# A mixed greasy and charged helical surface, approached by an antibody Fv

The target is a Sel1 repeat family protein from Alphaproteobacteria; the sequence shown may be one domain of it. Its binding site poses a mixed problem. Leucines, a tyrosine and a phenylalanine offer a greasy surface that wants close-fitting, nonpolar partners. Around them lie lysines and acids, where a misplaced charge could cost more than a missing contact.

Everything here is computed: a model predicts both the structures and how well each design binds, and no assay has tested any of it.

Target: MMTRFFLIFSMIATLFAATANADNAKGEEAYANGDYALALKEFSAAAEKGDMNAQYNLGVMYEHGNGVEQSDKKAAEWYQKAADNGHPEAPMALQLLYEYF

Starting binder, heavy chain (HC) and light chain (LC): VH: QVQLQQSGAELVKPGASVKLSCKASGYTRDDYYMHWVKQRPGQGLEWIGEIDTEDGETNYNQIFEGKATLTVDKSSTTAYLQLSSLTSEDSAVYYCARSFMPLEGMNYWGQGTSVTVSS VL: DIVMTQSPSSLTVTAGEKVTMTCKSSQSLRKEGGALEYLTWYQQIPGQPPKLLIYWASYQYSGVPDRFTGSGSGTDFTLTISSVQAEDLAVYYCQNLLDYPLTFGVGTKLELK

In silico complex, binder last:
Amino acid sequence: MMTRFFLIFSMIATLFAATANADNAKGEEAYANGDYALALKEFSAAAEKGDMNAQYNLGVMYEHGNGVEQSDKKAAEWYQKAADNGHPEAPMALQLLYEYF
Amino acid sequence: QVQLQQSGAELVKPGASVKLSCKASGYTRDDYYMHWVKQRPGQGLEWIGEIDTEDGETNYNQIFEGKATLTVDKSSTTAYLQLSSLTSEDSAVYYCARSFMPLEGMNYWGQGTSVTVSS
Amino acid sequence: DIVMTQSPSSLTVTAGEKVTMTCKSSQSLRKEGGALEYLTWYQQIPGQPPKLLIYWASYQYSGVPDRFTGSGSGTDFTLTISSVQAEDLAVYYCQNLLDYPLTFGVGTKLELK
């Protein structure tokens, strides 16, 4: 009983992480192609699923106003979420925003 | 340079209300959080709460719920702290302070407003 | 509420000495798996408002003298002044910024002989 429940729960969590990673990859491709509407859609979907790279990428989009109205406050919010999920570059990005505030 | 200018000292009677102001001036690129902090004579700092200047959302320390009301007038870049039903325990210096994020430190502080509650 | 405990309550030292003071939180100030410690240090010189010194436990705020350093993680944090100057006479506060309410410690008073 407990072993079967644990395996099912573990498999669901793994699938959730895999779909978030795929959505982020689509967003990165869209971003590189300048399709910021698609990038925003894909990054938002991945970020909602906890993908720290997508959260970081949303921070970049808000910092530069790519596909969204530019906002340092919103960029900082997304960078902070990425940092809280262990993103290695988010602390530096957030610190640089703070220094210019 | 960002500056926070607070309203002048208040001498008020028990049971009254007072509304303190904190006007922000200088360059800012975006909305921010305005915090209010209480310091009784010879005592430490107590966080009252914060208000997001973007949408007016507030978070209060529960010990100040019903005592403190935070508001903001975005057009004049002025934040307000209203204290109701004043008692001698409300006699303190009240600081406004702002942060870029609620989870960052408060990097700009006003000079403080002294409130004295006496009969 | 996250309780912030500072020690010692006061220190008396000679200018040029190294000073350390501690701040302990009742629970971790780092989100599990996260990169940031949500702990801030302030200096309050007598008659002045507090000033930001250190954020995220170890990040020195711009304009703060290099002699001020923050360290620690989880629940245990330290503010160090490598060589105390006369102008460092103040009360030092730590603050929890992880979760509401954003509580302060009671402060450590630094006095110079």

Numbering runs sequentially along each chain, not by an antibody scheme. In the starting model, CDR-H3 covers target Ala76, Leu97, Tyr98 and Phe101. CDR-H1 and CDR-H2 face target Asp72, Lys73 and Lys74, and the light chain covers target Asp84, Pro91, Leu94 and Gln95. Each mutant below is compared with the working design, meaning the best so far.

## CDR-H1 and the light-chain loops

The first mutant pairs HC Y32S in CDR-H1 with LC L36F in CDR-L1. Status of the pair: predicted affinity is diminished, and the working design stays as it was. HC Tyr32 lies against target Phe101, whereas Ser32 only grazes target Lys73. LC Phe36 keeps Leu36's contacts with target Ala83 and Pro91 and adds Leu94. HC Asp30 also loses its hydrogen bonds. The lost aromatic contact at Phe101 may matter most, but the pair cannot show which replacement is responsible.

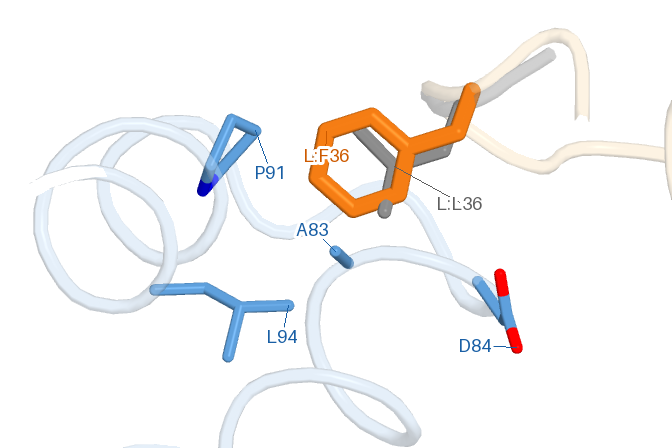
LC L36F in close-up, with the old side chain gray, the new one orange and target Ala83, Asp84, Pro91 and Leu94 blue. In every panel, a dashed line is a polar contact in that particular model; a bond that most other predictions lack is treated as absent in the text.

The next replacement is LC Y61R, in CDR-L2. Carrying it, the modelled complex appears as stable as the working design, which is kept. Tyr61 rests on target Tyr98, while Arg61 has only a marginal contact with target Glu99. Opposite charges there may partly offset the lost aromatic contact.

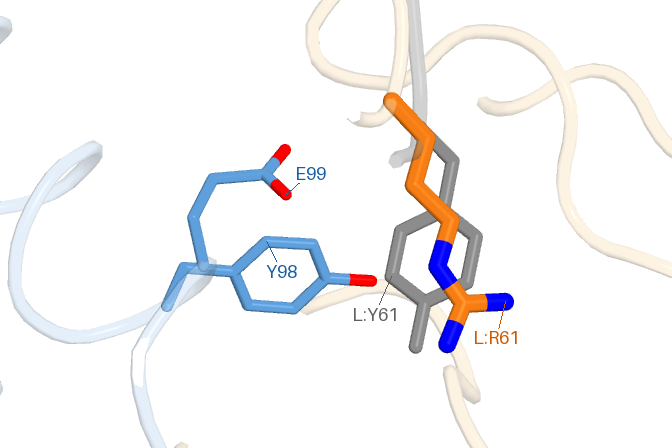
LC Y61R in close-up, with target Tyr98 and Glu99.

HC D30P falls in CDR-H1. The model says it leaves the interface intact, and the working design is unchanged. Asp30 hydrogen-bonds to target Ser71 and to the backbone of Asp72 and Lys73; Pro30 has no lasting target contact. Neighbors may compensate: HC Asp31 now hydrogen-bonds to the backbone of Lys73, and HC Arg29 reaches Phe101.

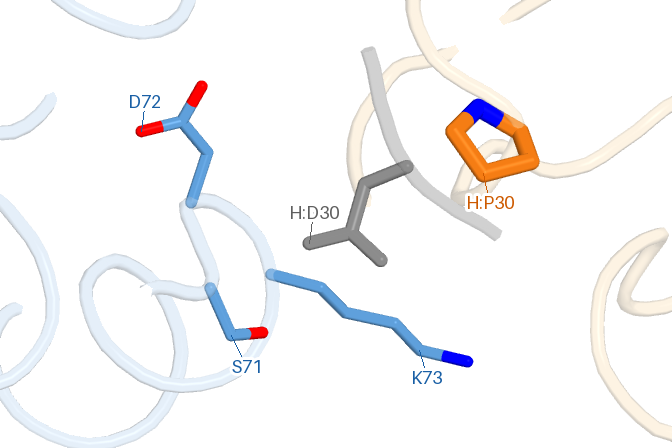
HC D30P in close-up, with target Ser71, Asp72 and Lys73.

## CDR-H3 and its flanks

HC F100L sits in the middle of CDR-H3. This mutant is predicted to bind the target more avidly than the working design, so Leu100 is carried forward. Phe100 touches target Asp72, Lys73, Ala76, Leu97, Tyr98 and Phe101; Leu100 keeps all of these except Tyr98. HC Asn107 also gains contact with Phe101. The smaller, still greasy side chain may simply fit this space better.

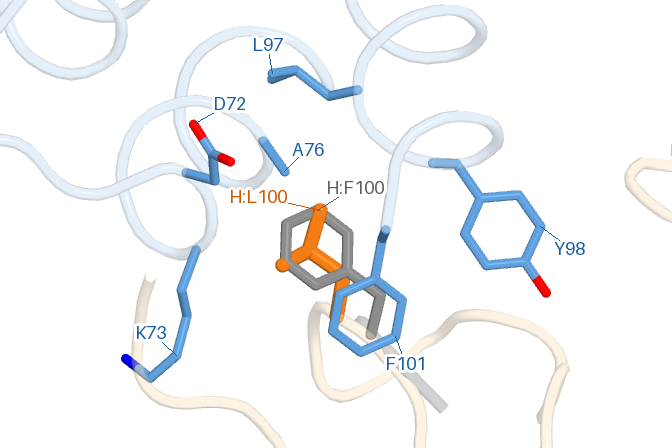
HC F100L in close-up, with target Asp72, Lys73, Ala76, Leu97, Tyr98 and Phe101.

HC R29Y in CDR-H1 comes together with LC K31N in CDR-L1. For this double mutant, predicted affinity falls relative to the working design, and neither replacement is kept. HC Arg29 forms a salt bridge with target Asp72 and lies along Tyr100; Tyr29 holds no steady contact. LC Lys31 has a salt bridge with target Asp84, which Asn31 exchanges for a hydrogen bond. Both changes remove a positive charge facing an acid, a plausible shared cause, though their separate effects are unknown.

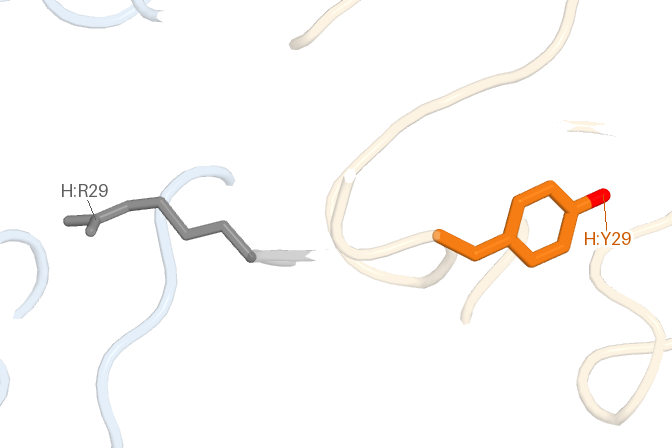
HC R29Y in close-up, with the old binder laid onto the new pose and no target residue close enough to be drawn.

HC L100F is combined with LC G34K in CDR-L1. Status: predicted affinity is diminished, and the working design stands. The binder shifts on the target. HC Phe100 now meets only target Leu97 and Tyr98, while LC Lys34 loses Gly34's backbone hydrogen bond with Asp84 but touches that residue and hydrogen-bonds to Asn85. Phe100 again looks less suitable than Leu100, but Lys34 may contribute to the loss.

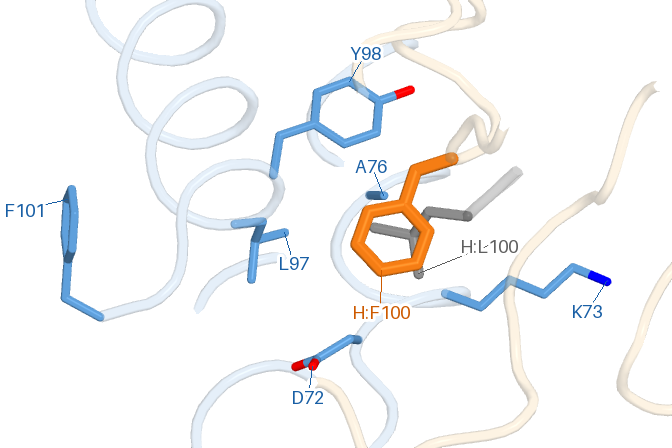
HC L100F in close-up, with target Asp72, Lys73, Ala76, Leu97, Tyr98 and Phe101.

HC R98L, at the start of CDR-H3, is paired with LC Y55F in the light-chain framework. Carrying both, the modelled complex appears less stable than the working design, which is retained. HC Leu98 still covers target Phe101, as Arg98 does. LC Tyr55 touches target Tyr98 and hydrogen-bonds to Glu99; Phe55 keeps Tyr98 and gains Gln95 but loses the hydrogen bond. That lost polar contact may contribute, although the two effects are not separated.

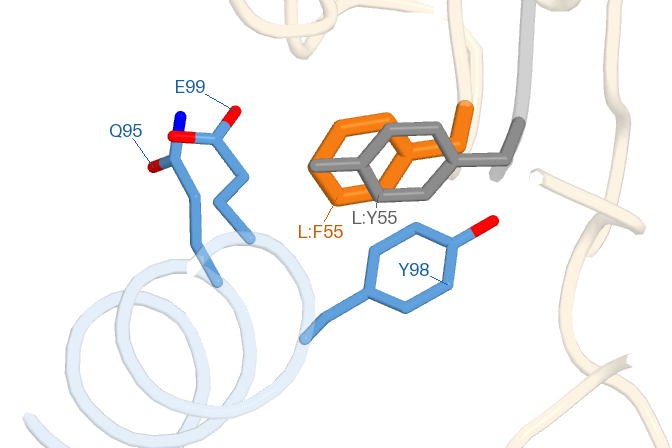
LC Y55F in close-up, with target Gln95, Tyr98 and Glu99.

HC L100V changes only the central CDR-H3 position. The model says it greatly weakens the interface, and Leu100 stays. Where Leu100 reaches five target residues, Val100 just brushes Lys73. HC Tyr32 and Asn107 also lose Phe101. Val is probably too short to fill the space.

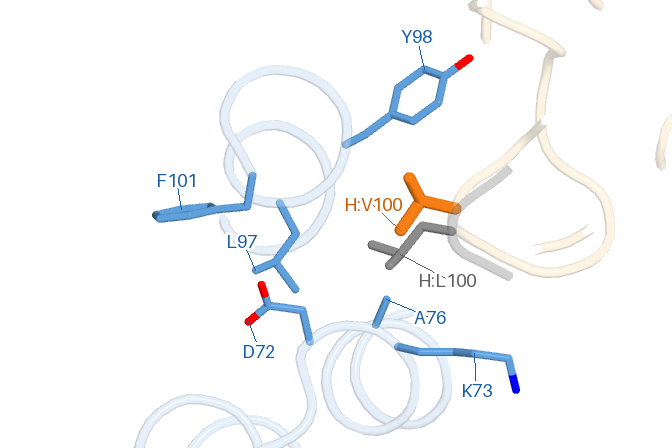
HC L100V in close-up, with target Asp72, Lys73, Ala76, Leu97, Tyr98 and Phe101.

HC R29K in CDR-H1 is joined by HC M101I in CDR-H3. This mutant is likely to bind the target more avidly than the working design, by prediction, and both replacements are carried forward. Lys29 preserves the salt bridge with target Asp72. Ile101 keeps Met101's contacts with target Ala76, Glu77 and Gln80 but gives up Leu94. The contacts do not explain the gain, nor do they divide it between the two.

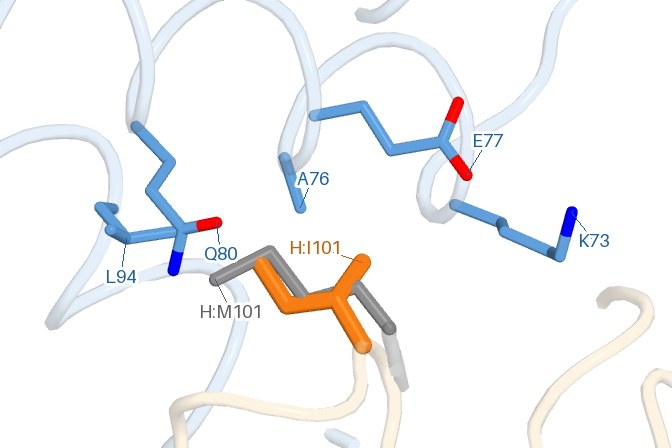
HC M101I in close-up, with target Lys73, Ala76, Glu77, Gln80 and Leu94.

HC E104L lies later in CDR-H3. For this mutant, predicted affinity stays level, and the working design keeps Glu104. Glu104 touches target Tyr98; Leu104 touches both Tyr98 and Leu94. Meanwhile, LC Gly34 and Ala35 lose backbone hydrogen bonds with target Asp84 and Ala83. The added greasy contact may be balanced by these light-chain losses.

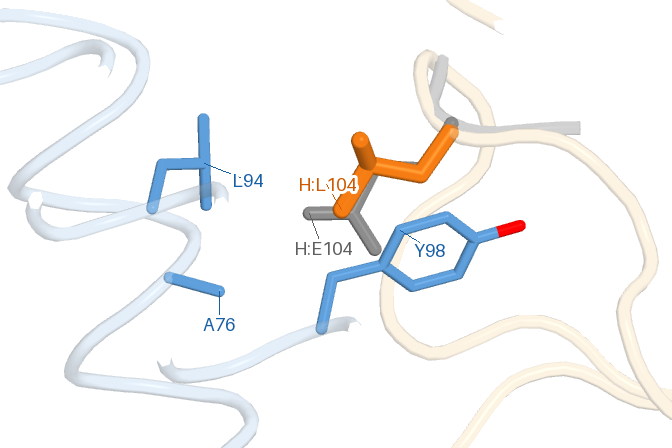
HC E104L in close-up, with target Ala76, Leu94 and Tyr98.

HC L100I returns to the center of CDR-H3. Status: predicted affinity is greatly diminished, and Leu100 remains. Ile100 still touches target Asp72, Lys73, Ala76 and Phe101 but loses Leu97, and HC Asn107 leaves Phe101. These losses look modest beside the drop. Ile is as greasy as Leu, so its different branching may fit poorly.

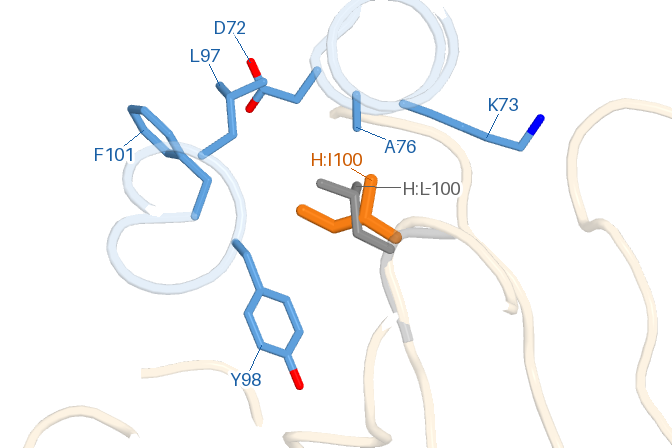
HC L100I in close-up, with target Asp72, Lys73, Ala76, Leu97, Tyr98 and Phe101.

HC L103K is combined with HC E104L, adjacent in CDR-H3. Carrying both, the modelled complex appears more stable than the working design, and both are carried forward. Lys103 lies against target Gln80, as Leu103 does, while Leu104 again spans Leu94 and Tyr98. Since E104L alone holds level in the same background, adding L103K makes the difference here, at least alongside Leu104. A charged side chain may suit the polar surroundings of Gln80 better than a greasy one.

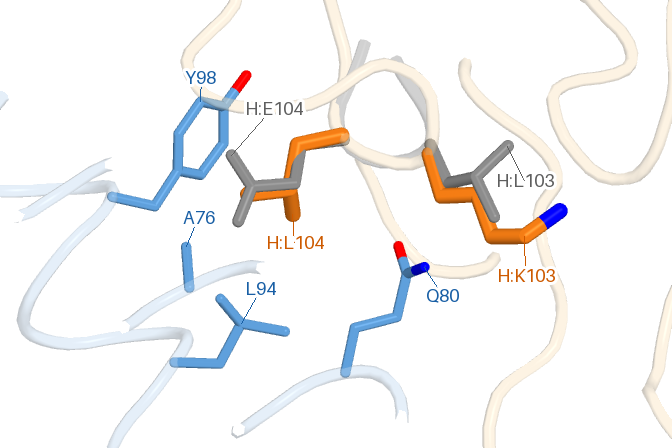
HC L103K and HC E104L in close-up, with target Ala76, Gln80, Leu94 and Tyr98.

## The charged rim at CDR-H1 and CDR-H2

HC D31I is in CDR-H1. The model says it weakens the interface, so Asp31 is kept. Asp31 makes only a marginal contact with target Lys73, and Ile31 makes none that lasts. HC Glu54 also loses its salt bridge with target Lys74. Removing a negative charge near these lysines is a likely cost.

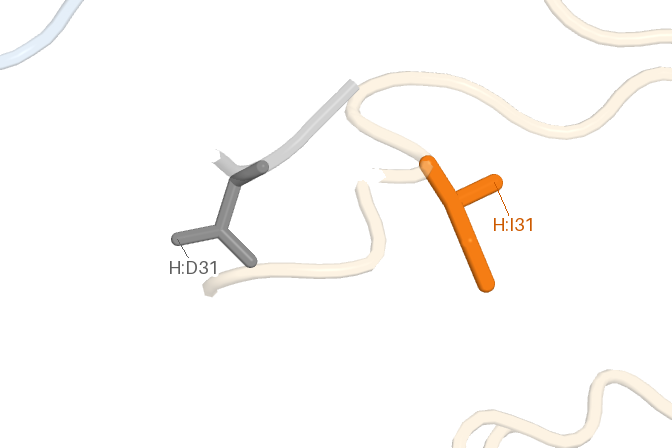
HC D31I in close-up, with the old binder laid onto the new pose and no target residue close enough to be drawn.

HC D31L is paired with HC K103R in CDR-H3. This mutant is predicted to bind less avidly than the working design, which remains unchanged. Leu31, like Ile31, finds no steady target contact. Arg103 stays on target Gln80 and adds a salt bridge with Asp84. The loss of Asp31's charge may outweigh that addition, but Arg103 is not tested alone.

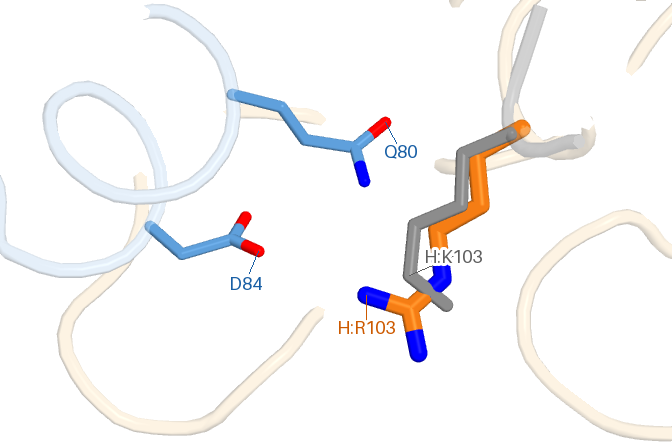
HC K103R in close-up, with target Gln80 and Asp84.

HC D30K in CDR-H1 accompanies HC E54R in CDR-H2. For this mutant, predicted affinity falls, and both original acids stay. Asp30 touches target Ser71 and Asp72; Lys30 has no steady contact. Glu54 bridges target Lys73 and Lys74, whereas Arg54 turns to Glu69. Losing the acid opposite two lysines is a plausible cause, though the pair leaves the blame shared.

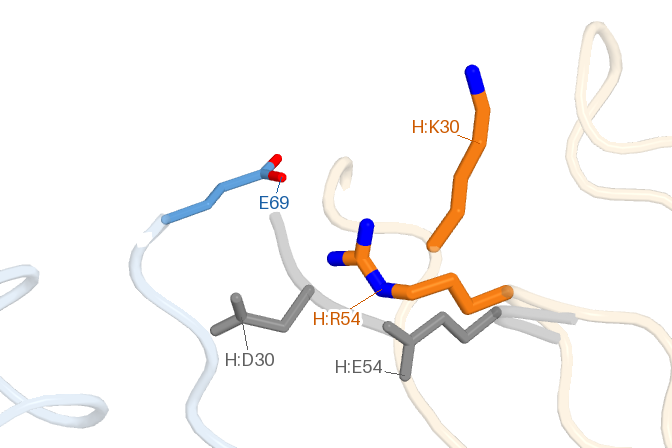
HC D30K and HC E54R in close-up, with the old binder laid onto the new pose and target Glu69.

## The center of CDR-H3

HC L100G replaces the central side chain with a hydrogen. Status: predicted affinity is greatly diminished, and Leu100 stays. Leu100 contacts target Asp72, Lys73, Ala76, Leu97, Tyr98 and Phe101; Gly100 only skims Phe101. HC Tyr32 and Arg98 lose Phe101 too. The likeliest reason is the missing greasy bulk.

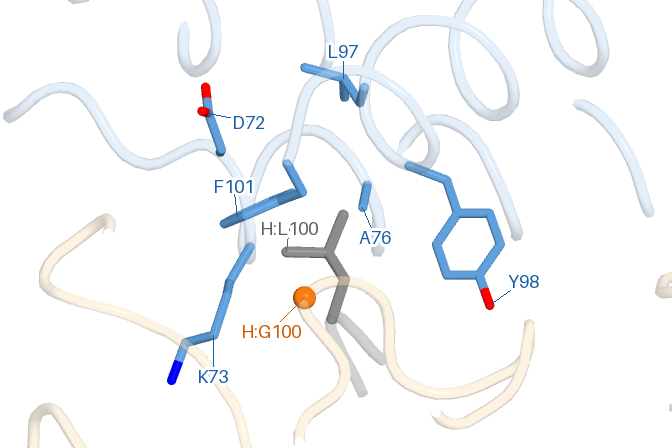
HC L100G in close-up, with target Asp72, Lys73, Ala76, Leu97, Tyr98 and Phe101.

HC L100F is paired with HC I101E. Carrying both, the modelled complex appears far less stable than the working design, and neither is adopted. Phe100 loses target Asp72 and Lys73. Glu101 keeps Glu77 and Gln80 but loses Ala76 and Leu94. An acid beside Glu77 is probably unfavorable, but the two replacements cannot be weighed separately.

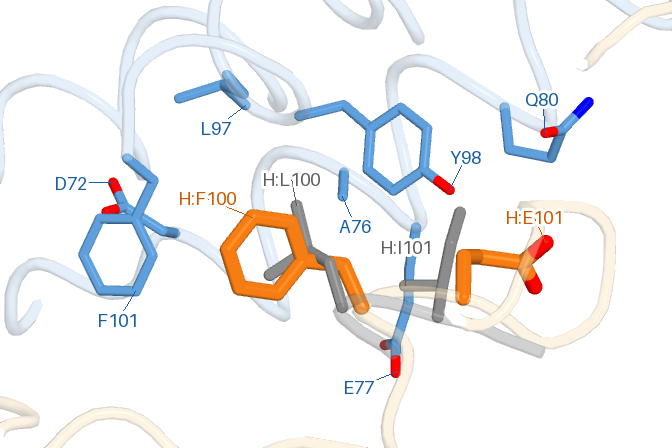
HC L100F and HC I101E in close-up, with target Asp72, Ala76, Glu77, Gln80, Leu97, Tyr98 and Phe101.

The best design overall is therefore the one carrying HC R29K, F100L, M101I, L103K and E104L. It is predicted to bind far better than the starting binder.

Final binder: VH: QVQLQQSGAELVKPGASVKLSCKASGYTKDDYYMHWVKQRPGQGLEWIGEIDTEDGETNYNQIFEGKATLTVDKSSTTAYLQLSSLTSEDSAVYYCARSLIPKLGMNYWGQGTSVTVSS VL: DIVMTQSPSSLTVTAGEKVTMTCKSSQSLRKEGGALEYLTWYQQIPGQPPKLLIYWASYQYSGVPDRFTGSGSGTDFTLTISSVQAEDLAVYYCQNLLDYPLTFGVGTKLELK

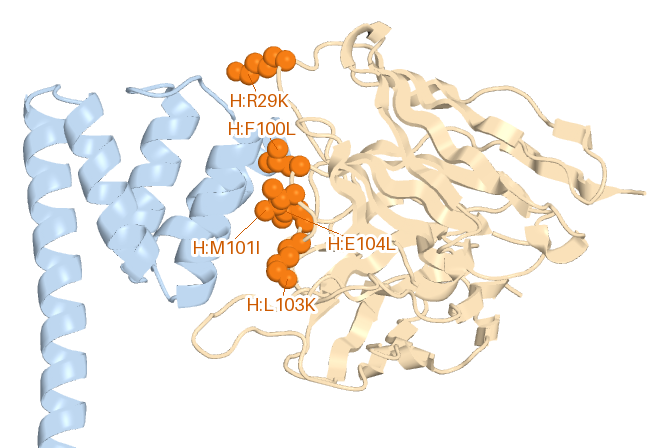
The whole final complex, with the target pale blue, the binder pale orange and the side chains that differ from the start shown as orange spheres.

## What this target wants from a binder

The predictions favor Leu at HC 100 above all. It meets target Ala76, Leu97, Tyr98 and Phe101, and Val, Ile and Gly are each much worse when tested alone. Phe is worse in the starting design and appears only in weaker pairs later. Greasiness is not enough here; size and shape seem to count.

Around that center, a greasy side chain at HC 101 looks suitable and an acid doubtful, since Glu101 was tried only beside Phe100. Leu at HC 104 reaches target Leu94 and Tyr98, and pays off in company with Lys103. An aromatic at HC 32 covers Phe101, though its value is not isolated.

Near target Lys73 and Lys74, the predictions favor acids. Asp31 is better kept than replaced by Ile, and Glu54 is best left acidic, with the caution that Arg54 came paired. HC 30 is more forgiving, at least of Pro in the starting design. A positive charge at HC 29 can face Asp72, but Lys29 makes no steady contact in the final model, so its role is unsettled.

On the light chain, Tyr55 offers both an aromatic surface and hydrogen bonds to target Gln95 and Glu99, while position 61 tolerates Arg. Gly34 supplies a backbone hydrogen bond to Asp84 and is a reasonable residue to preserve, though its replacement was never tested alone.